Scientist: The target is UPF0248 protein Arcpr_0226, from Archaeoglobi.

Target sequence: MKIKEILDKFKWHPNYDISKVTVVYIDRPKGFSEIRGDEIEKAGYKFLYLKSGLMIPVHRVVEIRYDKEVVWRKGDVEKQV

Starting nanobody binder, numbered sequentially along the chain: EVQLVESGGGLVQPGGSLRLSCAASGFTNPILFMAWFRQAPGKEREGVSGINNFFDKTYYADSVKGRFTISSDNAKNTVYLQMNSLRPEDTAVYYCARAPLIEAVFPDPSLYDYWGKGTLVTVSS

Here is the predicted structure of the unmutated complex.
């Protein structure tokens, strides 16, 4: 499952609220940073494009939360192997 | 408080049918991944069927494919298991479970953080 597909579902599906989404990514030098779903202008397959103009590489995303519950983590499929 | 409550179990003849329900309450957000597990006496708990409500995908153990159908009613936070062509080896306590992850692995019970108390299904003449 691609990050773009997950974020687009949260944004456009009537049962979900993109403002409840938090995306956690690797951000140097701080280590990790968080953004809210409503700060994202567009989710691409390779980059998240923020309303601020910042572009975050999708491969740096490590976690997605919905209303504070972790609903996606990087590497979950690899852990299952 | 979060609860999963199974219903619909009972005694049925071989070849018969049952429909199980799992009602979820106390969740503040839509439930993304639900599964049915079963455990017969003296055996390990095994995955039966799962449903990913986020991407509308369903999963089945090989032993139940073609006989069992999982479905959900997201407006009611309820998941169903239609069990047809029941066999004596389907006799077990059936448990409903929820996983928080969108990409949860269906048959791995360690990925599920909420479990119902179970409902007994007995297939016997």
């Amino acid at each position: 499952m691609k990050i773009k597909e997950i974020l687009d579902k949260f944004k456009w599906h009537p049962n979900y609220d993109i403002s409840k989404v938090t995306v956690v990514y690797i951000d140097r030098p701080k280590g990790f940073s968080e953004i809210r779903g409503d700060e994202i202008e567009k989710a691409g397959y390779k980059f998240l494009y923020l309303k601020s103009g910042l572009m975050i590489p999708v491969h740096r995303v490590v976690e997605i939360r919905y209303d504070k519950e972790v609903v996606w983590r990087k590497g979950d499929v690899e852990k299952q192997v | 408080e979060v609860q999963l409550v199974e219903s619909g179990g009972g005694l049925v003849q071989p070849g018969g049918s049952l429909r199980l329900s799992c009602a979820a309450s106390g969740f503040t957000n839509p439930i993304l991944f639900m599964a049915w597990f079963r455990q017969a006496p003296g055996k390990e708990r095994e995955g039966v069927s799962g449903i990913n409500n986020f991407f509308d995908k369903t999963y089945y153990a090989d032993s139940v494919k073609g006989r069992f159908t999982i479905s959900s009613d997201n407006a009611k936070n309820t998941v169903y298991l239609q069990m047809n062509s029941l066999r004596p080896e389907d006799t077990a306590v059936y448990y409903c479970a929820r996983a928080p992850l969108i990409e949860a692995v269906f048959p791995d019970p360690s990925l599920y953080d909420y479990w119902g108390k179970g409902t007994l299904v007995t297939v016997s003449s």

Every binding effect here is a prediction drawn from computed structures, not a measurement.

Could the binder changes Asn29→Glu, Phe54→Leu and Phe55→Ile tighten its hold? Asn29, in CDR1, touches target Tyr66 and hydrogen-bonds to Asp67. In CDR2, Phe54 lies against target Ile6, Lys9, Phe10 and Tyr16, and Phe55 against Met1, Glu5 and Ile6.

Colleague: No, the predicted hold is far looser, with no reliable pose. Smaller side chains may underfill that largely hydrophobic patch, and glutamate may repel target Asp67.

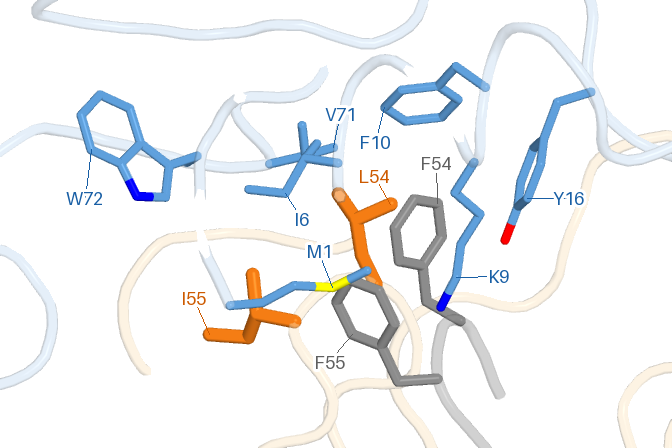
Phe54→Leu and Phe55→Ile near target Ile6 and Phe10, with old side chains gray, new ones orange and target residues blue. Only one of the repeated predictions is pictured each time, with dashes for its possible hydrogen bonds; the text follows the consensus of the predictions, so the two can differ.

Scientist: True or false: Phe54→Met, Pro100→Ile and Val105→Leu would boost affinity. Phe54 covers that patch, while in CDR3, Pro100 meets target Glu69 and Val105 meets Gln80.

Colleague: False; predicted affinity falls. Met54 loses target Ile6 and the backbone hydrogen bond to Lys9, Ile100 only grazes Val70 and Val71, and Leu105 has no lasting contact. Flexible methionine may fill the patch less well than a ring.

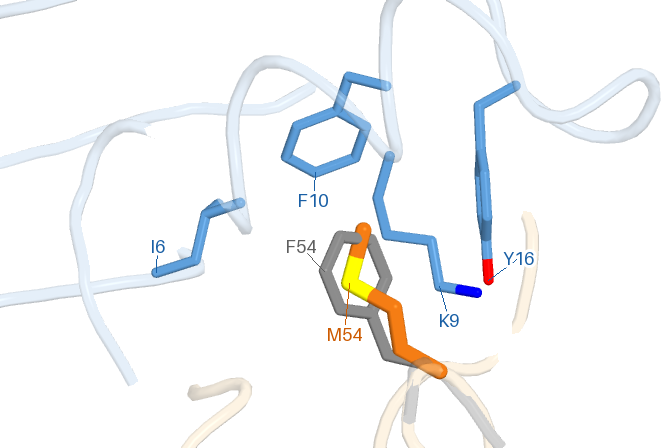
Phe54→Met beside target Ile6, Lys9, Phe10 and Tyr16.

Scientist: Explain what Asn29→Tyr, Phe54→Met and Phe55→Gly do to binding. They replace the partner of target Asp67 and both rings against Ile6.

Colleague: They severely impair predicted binding, leaving the binder's placement uncertain. The previous candidate kept a pose with Met54, so the changes at 29 or 55 probably add to the damage.

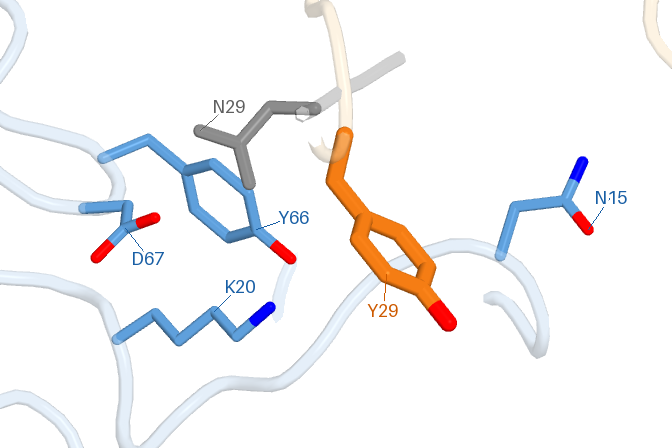
Asn29→Tyr overlaid on the earlier pose, near target Tyr66 and Asp67.

Scientist: Imagine a candidate with Thr28→Ser, Phe54→Tyr and Ile102→Gln. Thr28 has no regular partner. Ile102 touches target Ile6, Phe10 and Val71, and its backbone hydrogen-bonds to Val71's. How would affinity compare?

Colleague: Far lower predicted affinity, with no dependable pose. Positions 54 and 102 both face target Ile6 and Phe10, where added polar groups may be costly to bury.

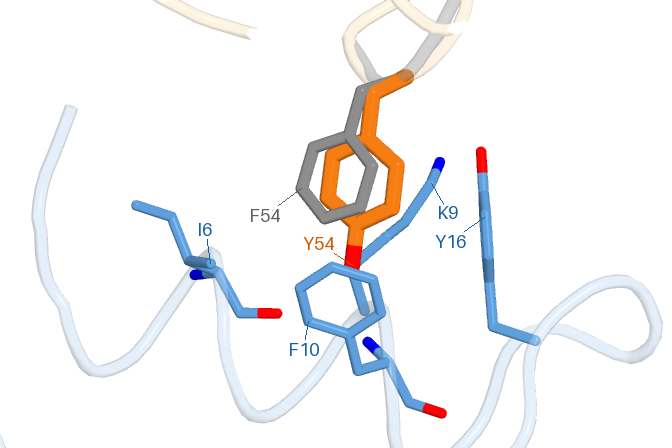
Phe54→Tyr overlaid on the earlier pose, near target Ile6 and Phe10.

Scientist: Would Asn53→Gly, Leu101→Tyr and Leu111→Asn raise or lower binding? Asn53 brushes target Tyr16, Leu101 rests on Val70 and Val71, and Leu111 on Gln80.

Colleague: Neither; predicted binding is about the same. Gly53 and Tyr101 keep those partners, while Asn111 loses its own. Binder Ile102 and Glu103 gain contact with target Trp72, perhaps compensating. The starting binder remains the best design so far.

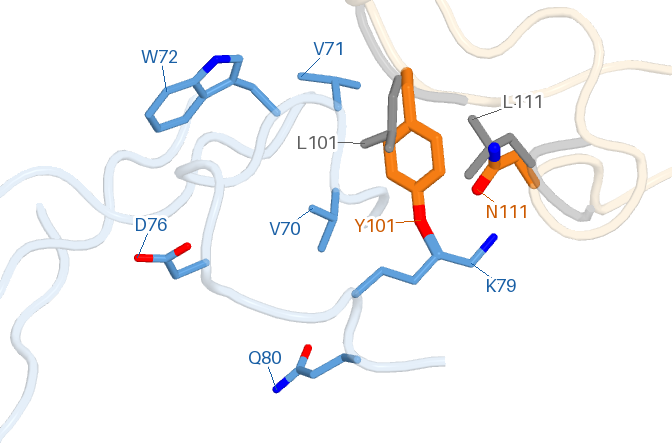
Leu101→Tyr and Leu111→Asn with target Val70, Val71 and Gln80.

Scientist: Which direction does binding move with Phe55→Ile, Arg98→Ile and Ile102→Phe? Phe55 and Ile102 both touch target Ile6, and Arg98 forms a salt bridge with Glu69.

Colleague: Sharply downward in the prediction, and no clear pose emerges. Isoleucine cannot make that salt bridge, and a ring at 102 may be too bulky.

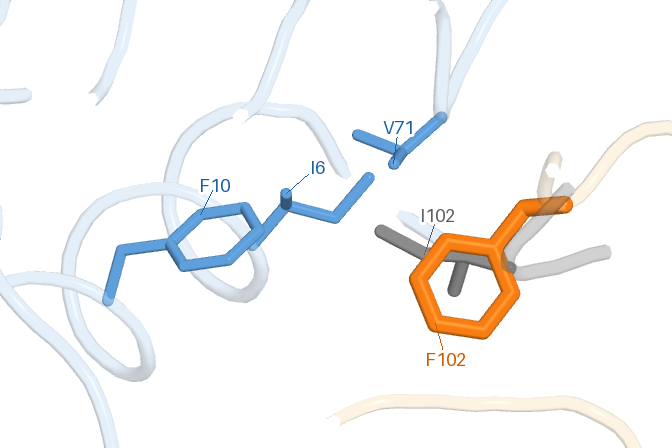
Ile102→Phe overlaid on the earlier pose, among target Ile6, Phe10 and Val71.

Scientist: Could Asn29→Asp, Phe55→Tyr and Leu111→Arg give a tighter hold? The old residues contact target Asp67, the first few residues of its chain, and Gln80, respectively.

Colleague: No, a looser hold is predicted. Asp29 trades the hydrogen bond for likely repulsion from target Asp67. Tyr55 retains only Met1, Arg111 just skims Asp76, and binder Glu103 stops packing against Met1.

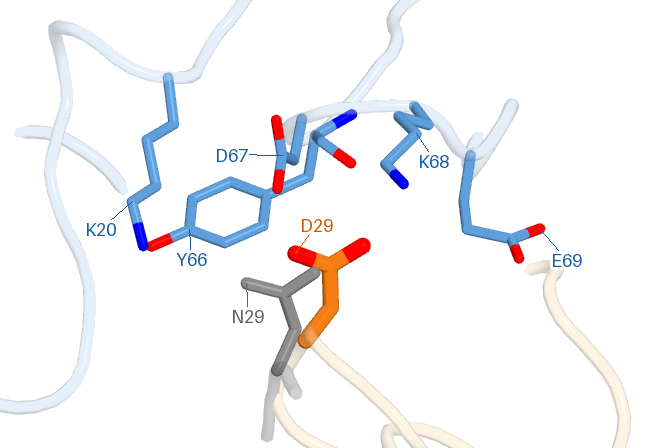
Asn29→Asp beside target Tyr66 and Asp67.

Scientist: True or false: Phe54→Tyr, Phe55→Leu and Asp56→Tyr would boost affinity. The phenylalanines share target Ile6, and Asp56 lightly touches Lys9.

Colleague: False; predicted affinity plunges, without a credible pose. Altering both rings may disrupt packing, while Tyr56 removes a negative charge near target Lys9.

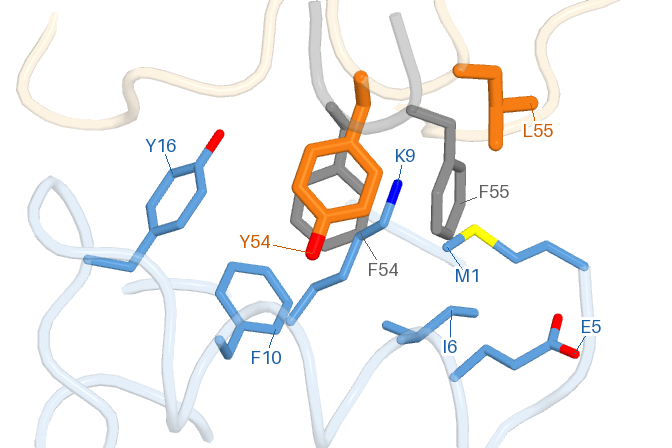
Phe54→Tyr and Phe55→Leu near target Met1, Ile6 and Lys9.

Scientist: Explain the effect of Phe54→Ala, Phe55→Leu and Glu103→Tyr. Besides the rings on target Ile6, this replaces Glu103, which lies against Met1 and hydrogen-bonds to its backbone.

Colleague: They greatly impair predicted binding, and the pose is unresolved. Alanine probably leaves a gap over target Phe10 and Tyr16, and tyrosine may not reproduce the carboxylate's hydrogen bond.

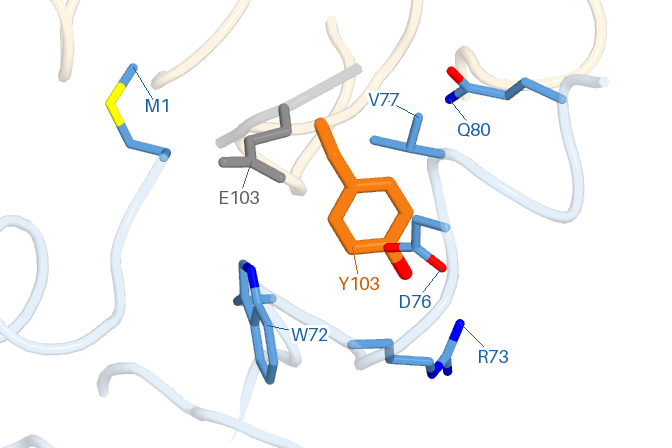
Glu103→Tyr overlaid on the earlier pose, near target Met1 and Trp72.

Scientist: Imagine only Phe55→Gly, Val105→Thr and Leu111→Val. Phe55 covers target Met1, Glu5 and Ile6, and the other two meet Gln80. How would affinity compare?

Colleague: Much lower, by prediction, with no trustworthy pose. Glycine removes the side chain and may loosen CDR2, though the other changes could contribute.

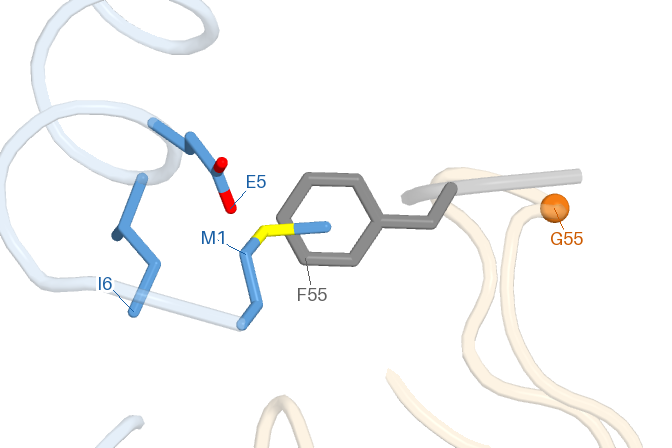
Phe55→Gly beside target Met1, Glu5 and Ile6.

Scientist: Would Asn29→Ile, Phe54→Val and Ile102→Trp raise or lower binding? Asn29 bonds to target Asp67, and the others share Ile6 and Phe10.

Colleague: Lower it greatly; the prediction finds no settled pose. Valine may be too small and tryptophan too large, which suggests that shape matters here as well as hydrophobicity.

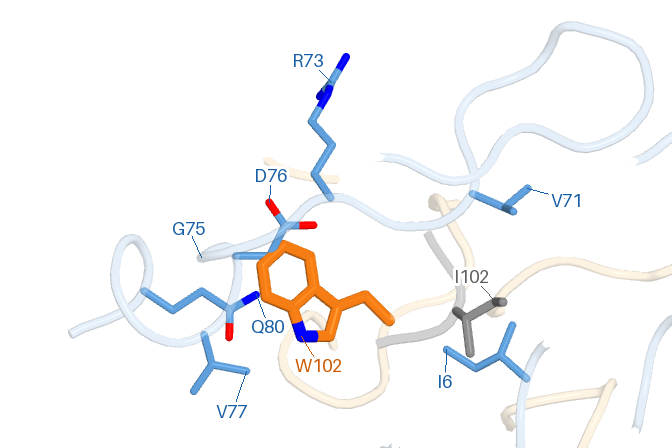
Ile102→Trp overlaid on the earlier pose, near target Ile6 and Val71.

Scientist: Which way does binding move with Leu32→Arg, Glu103→Asp and Val105→Ile? Leu32, in CDR1, touches target Tyr16 and Val71, Glu103 holds Met1, and Val105 meets Gln80.

Colleague: Nowhere; predicted binding stays roughly flat, so these changes are not kept. Arg32 forms a salt bridge with target Glu69, and binder Ile102 reaches Trp72. That may offset lost packing, since Asp103 only brushes Trp72, Ile105 has no stable partner, and Phe55 leaves Ile6.

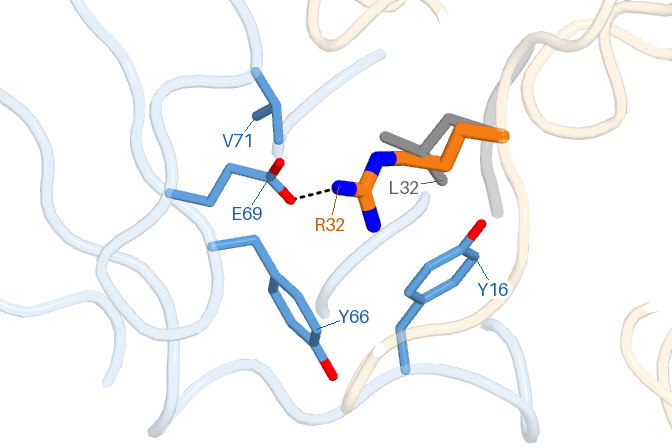
Leu32→Arg with target Tyr16, Glu69 and Val71.

Scientist: Could Glu103→Asp, Asp108→Pro and Leu111→Glu, all in CDR3, tighten the hold? Glu103 contacts target Met1, Asp108 has no consistent partner, and Leu111 touches Gln80.

Colleague: Yes, the predicted hold is tighter, and this becomes the best design so far. Asp103 lies against target Met1 and Trp72, while Pro108 and Glu111 meet Lys79. Binder Ile102 gains Trp72, and Phe106 touches Val81 with a backbone-to-backbone hydrogen bond. Engaging the target's tail may outweigh Leu32 leaving Tyr16 and Leu101 leaving Val71, though no single change can be credited.

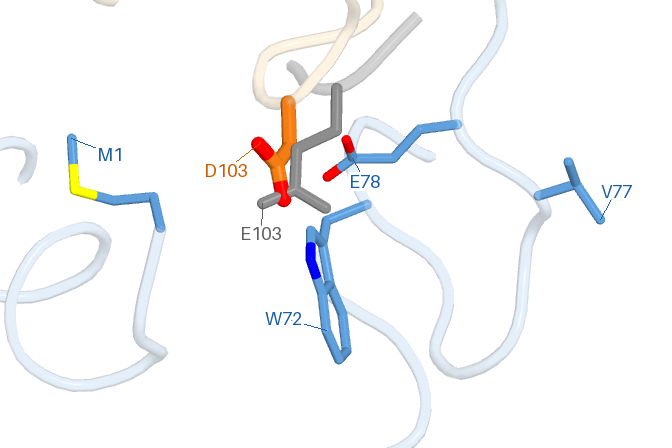
Glu103→Asp near target Met1 and Trp72.

Scientist: True or false: adding Phe55→Asn, Glu111→Phe and Asp113→Glu would boost affinity. Phe55 now touches only target Met1, Glu111 meets Lys79, and Asp113 sits near the like-charged Glu69.

Colleague: False; predicted affinity drops steeply, and the pose becomes unreliable. Phe111 removes a charge that may suit target Lys79, and the longer Glu113 could approach Glu69 more closely.

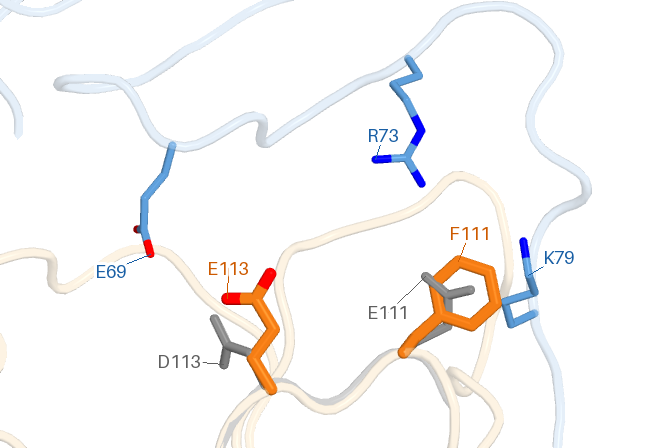
Asp113→Glu and Glu111→Phe overlaid on the earlier pose, near target Glu69 and Lys79.

Scientist: Explain what Asn53→Leu, Phe55→Arg and Pro108→Glu do. Asn53 grazes target Tyr16, Phe55 rests on Met1, and Pro108 on Lys79.

Colleague: They enhance predicted binding and join the best design so far. Each new residue keeps its predecessor's partner. Binder Phe54 gains target Met1 and Asn29 gains Tyr66, while Val105 leaves Gln80. Arginine's long chain can pack like a hydrophobic group, and glutamate may complement Lys79, but their separate effects are unknown.

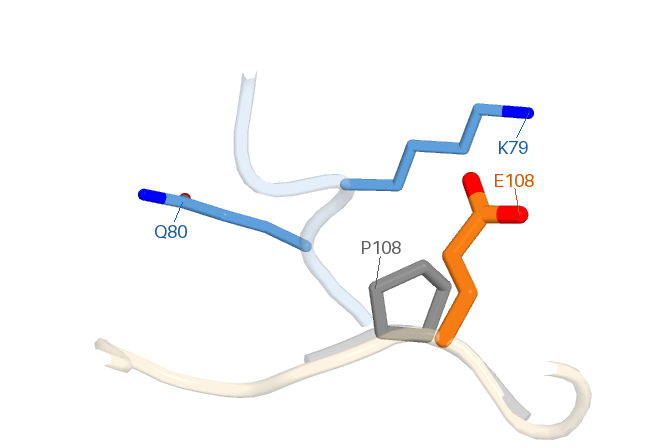
Pro108→Glu beside target Lys79 and Gln80.

Scientist: Imagine that design with Leu32→Gly, Arg55→Phe and Ala99→Ser. Leu32 touches target Val71, Arg55 touches Met1, and Ala99 has no lasting contact. How would affinity compare?

Colleague: Lower predicted affinity. Gly32 and Ser99 have no steady partners. Phe55 reaches target Met1 and Ile6, but binder Phe54 loses Met1 and Ile102 loses Trp72. The gains at 55 apparently cannot repay the packing lost elsewhere.

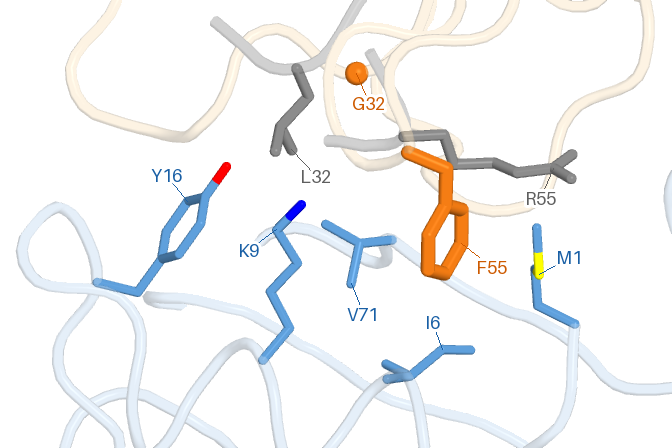
Arg55→Phe and Leu32→Gly near target Met1, Ile6 and Val71.

Scientist: Would Pro30→Trp, Arg55→Phe and Glu108→Pro raise or lower binding? Pro30 lies against target Tyr16 and Tyr66, Arg55 against Met1, and Glu108 against Lys79.

Colleague: Lower it greatly, the prediction says. Trp30 and Phe55 keep those partners, but Pro108 disengages. Binder Asn29 loses target Tyr66, Phe54 loses Met1 and Phe106 loses Val81. Both residues at 55 and 108 appeared in an earlier improvement, so bulky Trp30 may be shifting the fit.

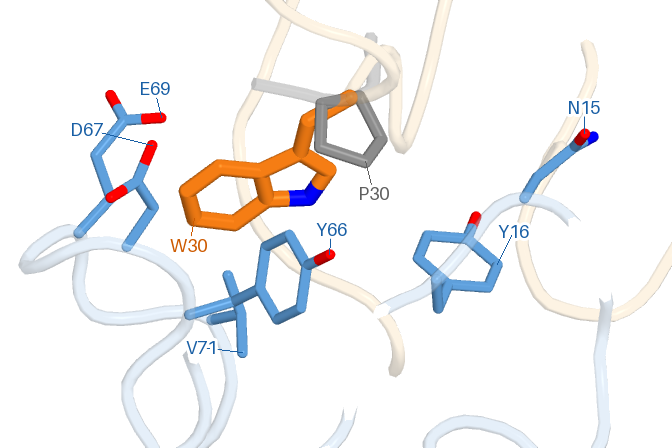
Pro30→Trp beside target Tyr16 and Tyr66.

Scientist: Which direction does binding move with Leu32→Ser, Arg55→Phe and Val105→Leu? The old residues touch target Val71, Met1 and Glu78, respectively.

Colleague: Far downward, by prediction. Ser32 loses contact, Phe55 adds target Ile6, and Leu105 lies on Gln80. Binder Phe54 again loses Met1, and Ile102 loses Trp72. Leu101 and Asp103 gain packing, so contacts alone don't explain the size of the drop.

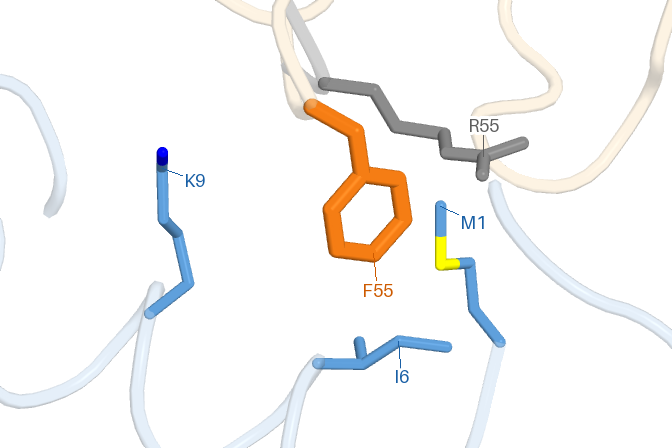
Arg55→Phe near target Met1, Ile6 and Lys9.

Scientist: Could Leu32→Gly, Arg55→Phe and Glu108→Pro tighten the hold? They replace residues touching target Val71, Met1 and Lys79.

Colleague: No, the predicted hold is far looser. Gly32 loses contact, Phe55 keeps target Met1, and Pro108 only skims Glu78. Binder Phe54 leaves Met1, and Asp103 hydrogen-bonds to Trp72 instead of Met1. Leu101 gains Val71, but this probably cannot offset weakening several loops together.

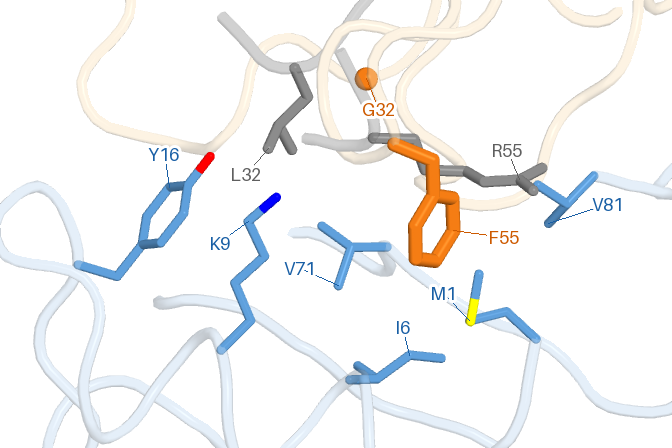
Arg55→Phe and Leu32→Gly near target Met1 and Val71.

Scientist: Which design is best overall?

Colleague: The one carrying Asn53→Leu, Phe55→Arg, Glu103→Asp, Asp108→Glu and Leu111→Glu relative to the start. It is predicted to bind far better than the starting binder, with moderate confidence in its interface.

Its sequence: EVQLVESGGGLVQPGGSLRLSCAASGFTNPILFMAWFRQAPGKEREGVSGINLFRDKTYYADSVKGRFTISSDNAKNTVYLQMNSLRPEDTAVYYCARAPLIDAVFPEPSEYDYWGKGTLVTVSS

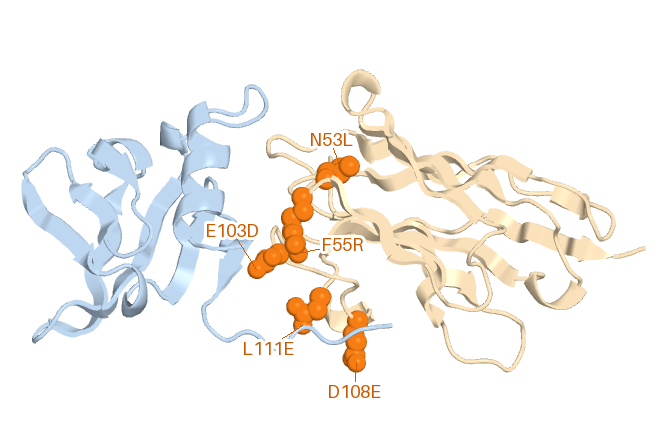
The final complex, with the target pale blue, the binder pale orange and changed side chains as orange spheres.

Scientist: What does this target want from a binder?

Colleague: The predictions favor Phe54 and Ile102 sharing the hydrophobic patch at target Ile6 and Phe10, with backbone hydrogen bonds to Lys9 and Val71. Around them, they favor compact Pro30 against target Tyr16 and Tyr66, Leu32 on Val71, and a long side chain such as Arg55 on Met1.

Charge matters at the edges. The best design pairs binder Arg98 with target Glu69 and Asp56 with Lys9, and places Asp103 by Met1 and Trp72. Binder Glu108 and Phe106 engage the target's tail at Lys79 and Val81.

The predictions disfavor replacing Phe54 or Ile102, putting glycine or serine at 32, glycine at 55 or tryptophan at 30, and placing an acid at 29 beside target Asp67. Since the changes came in groups, each of these preferences remains an inference.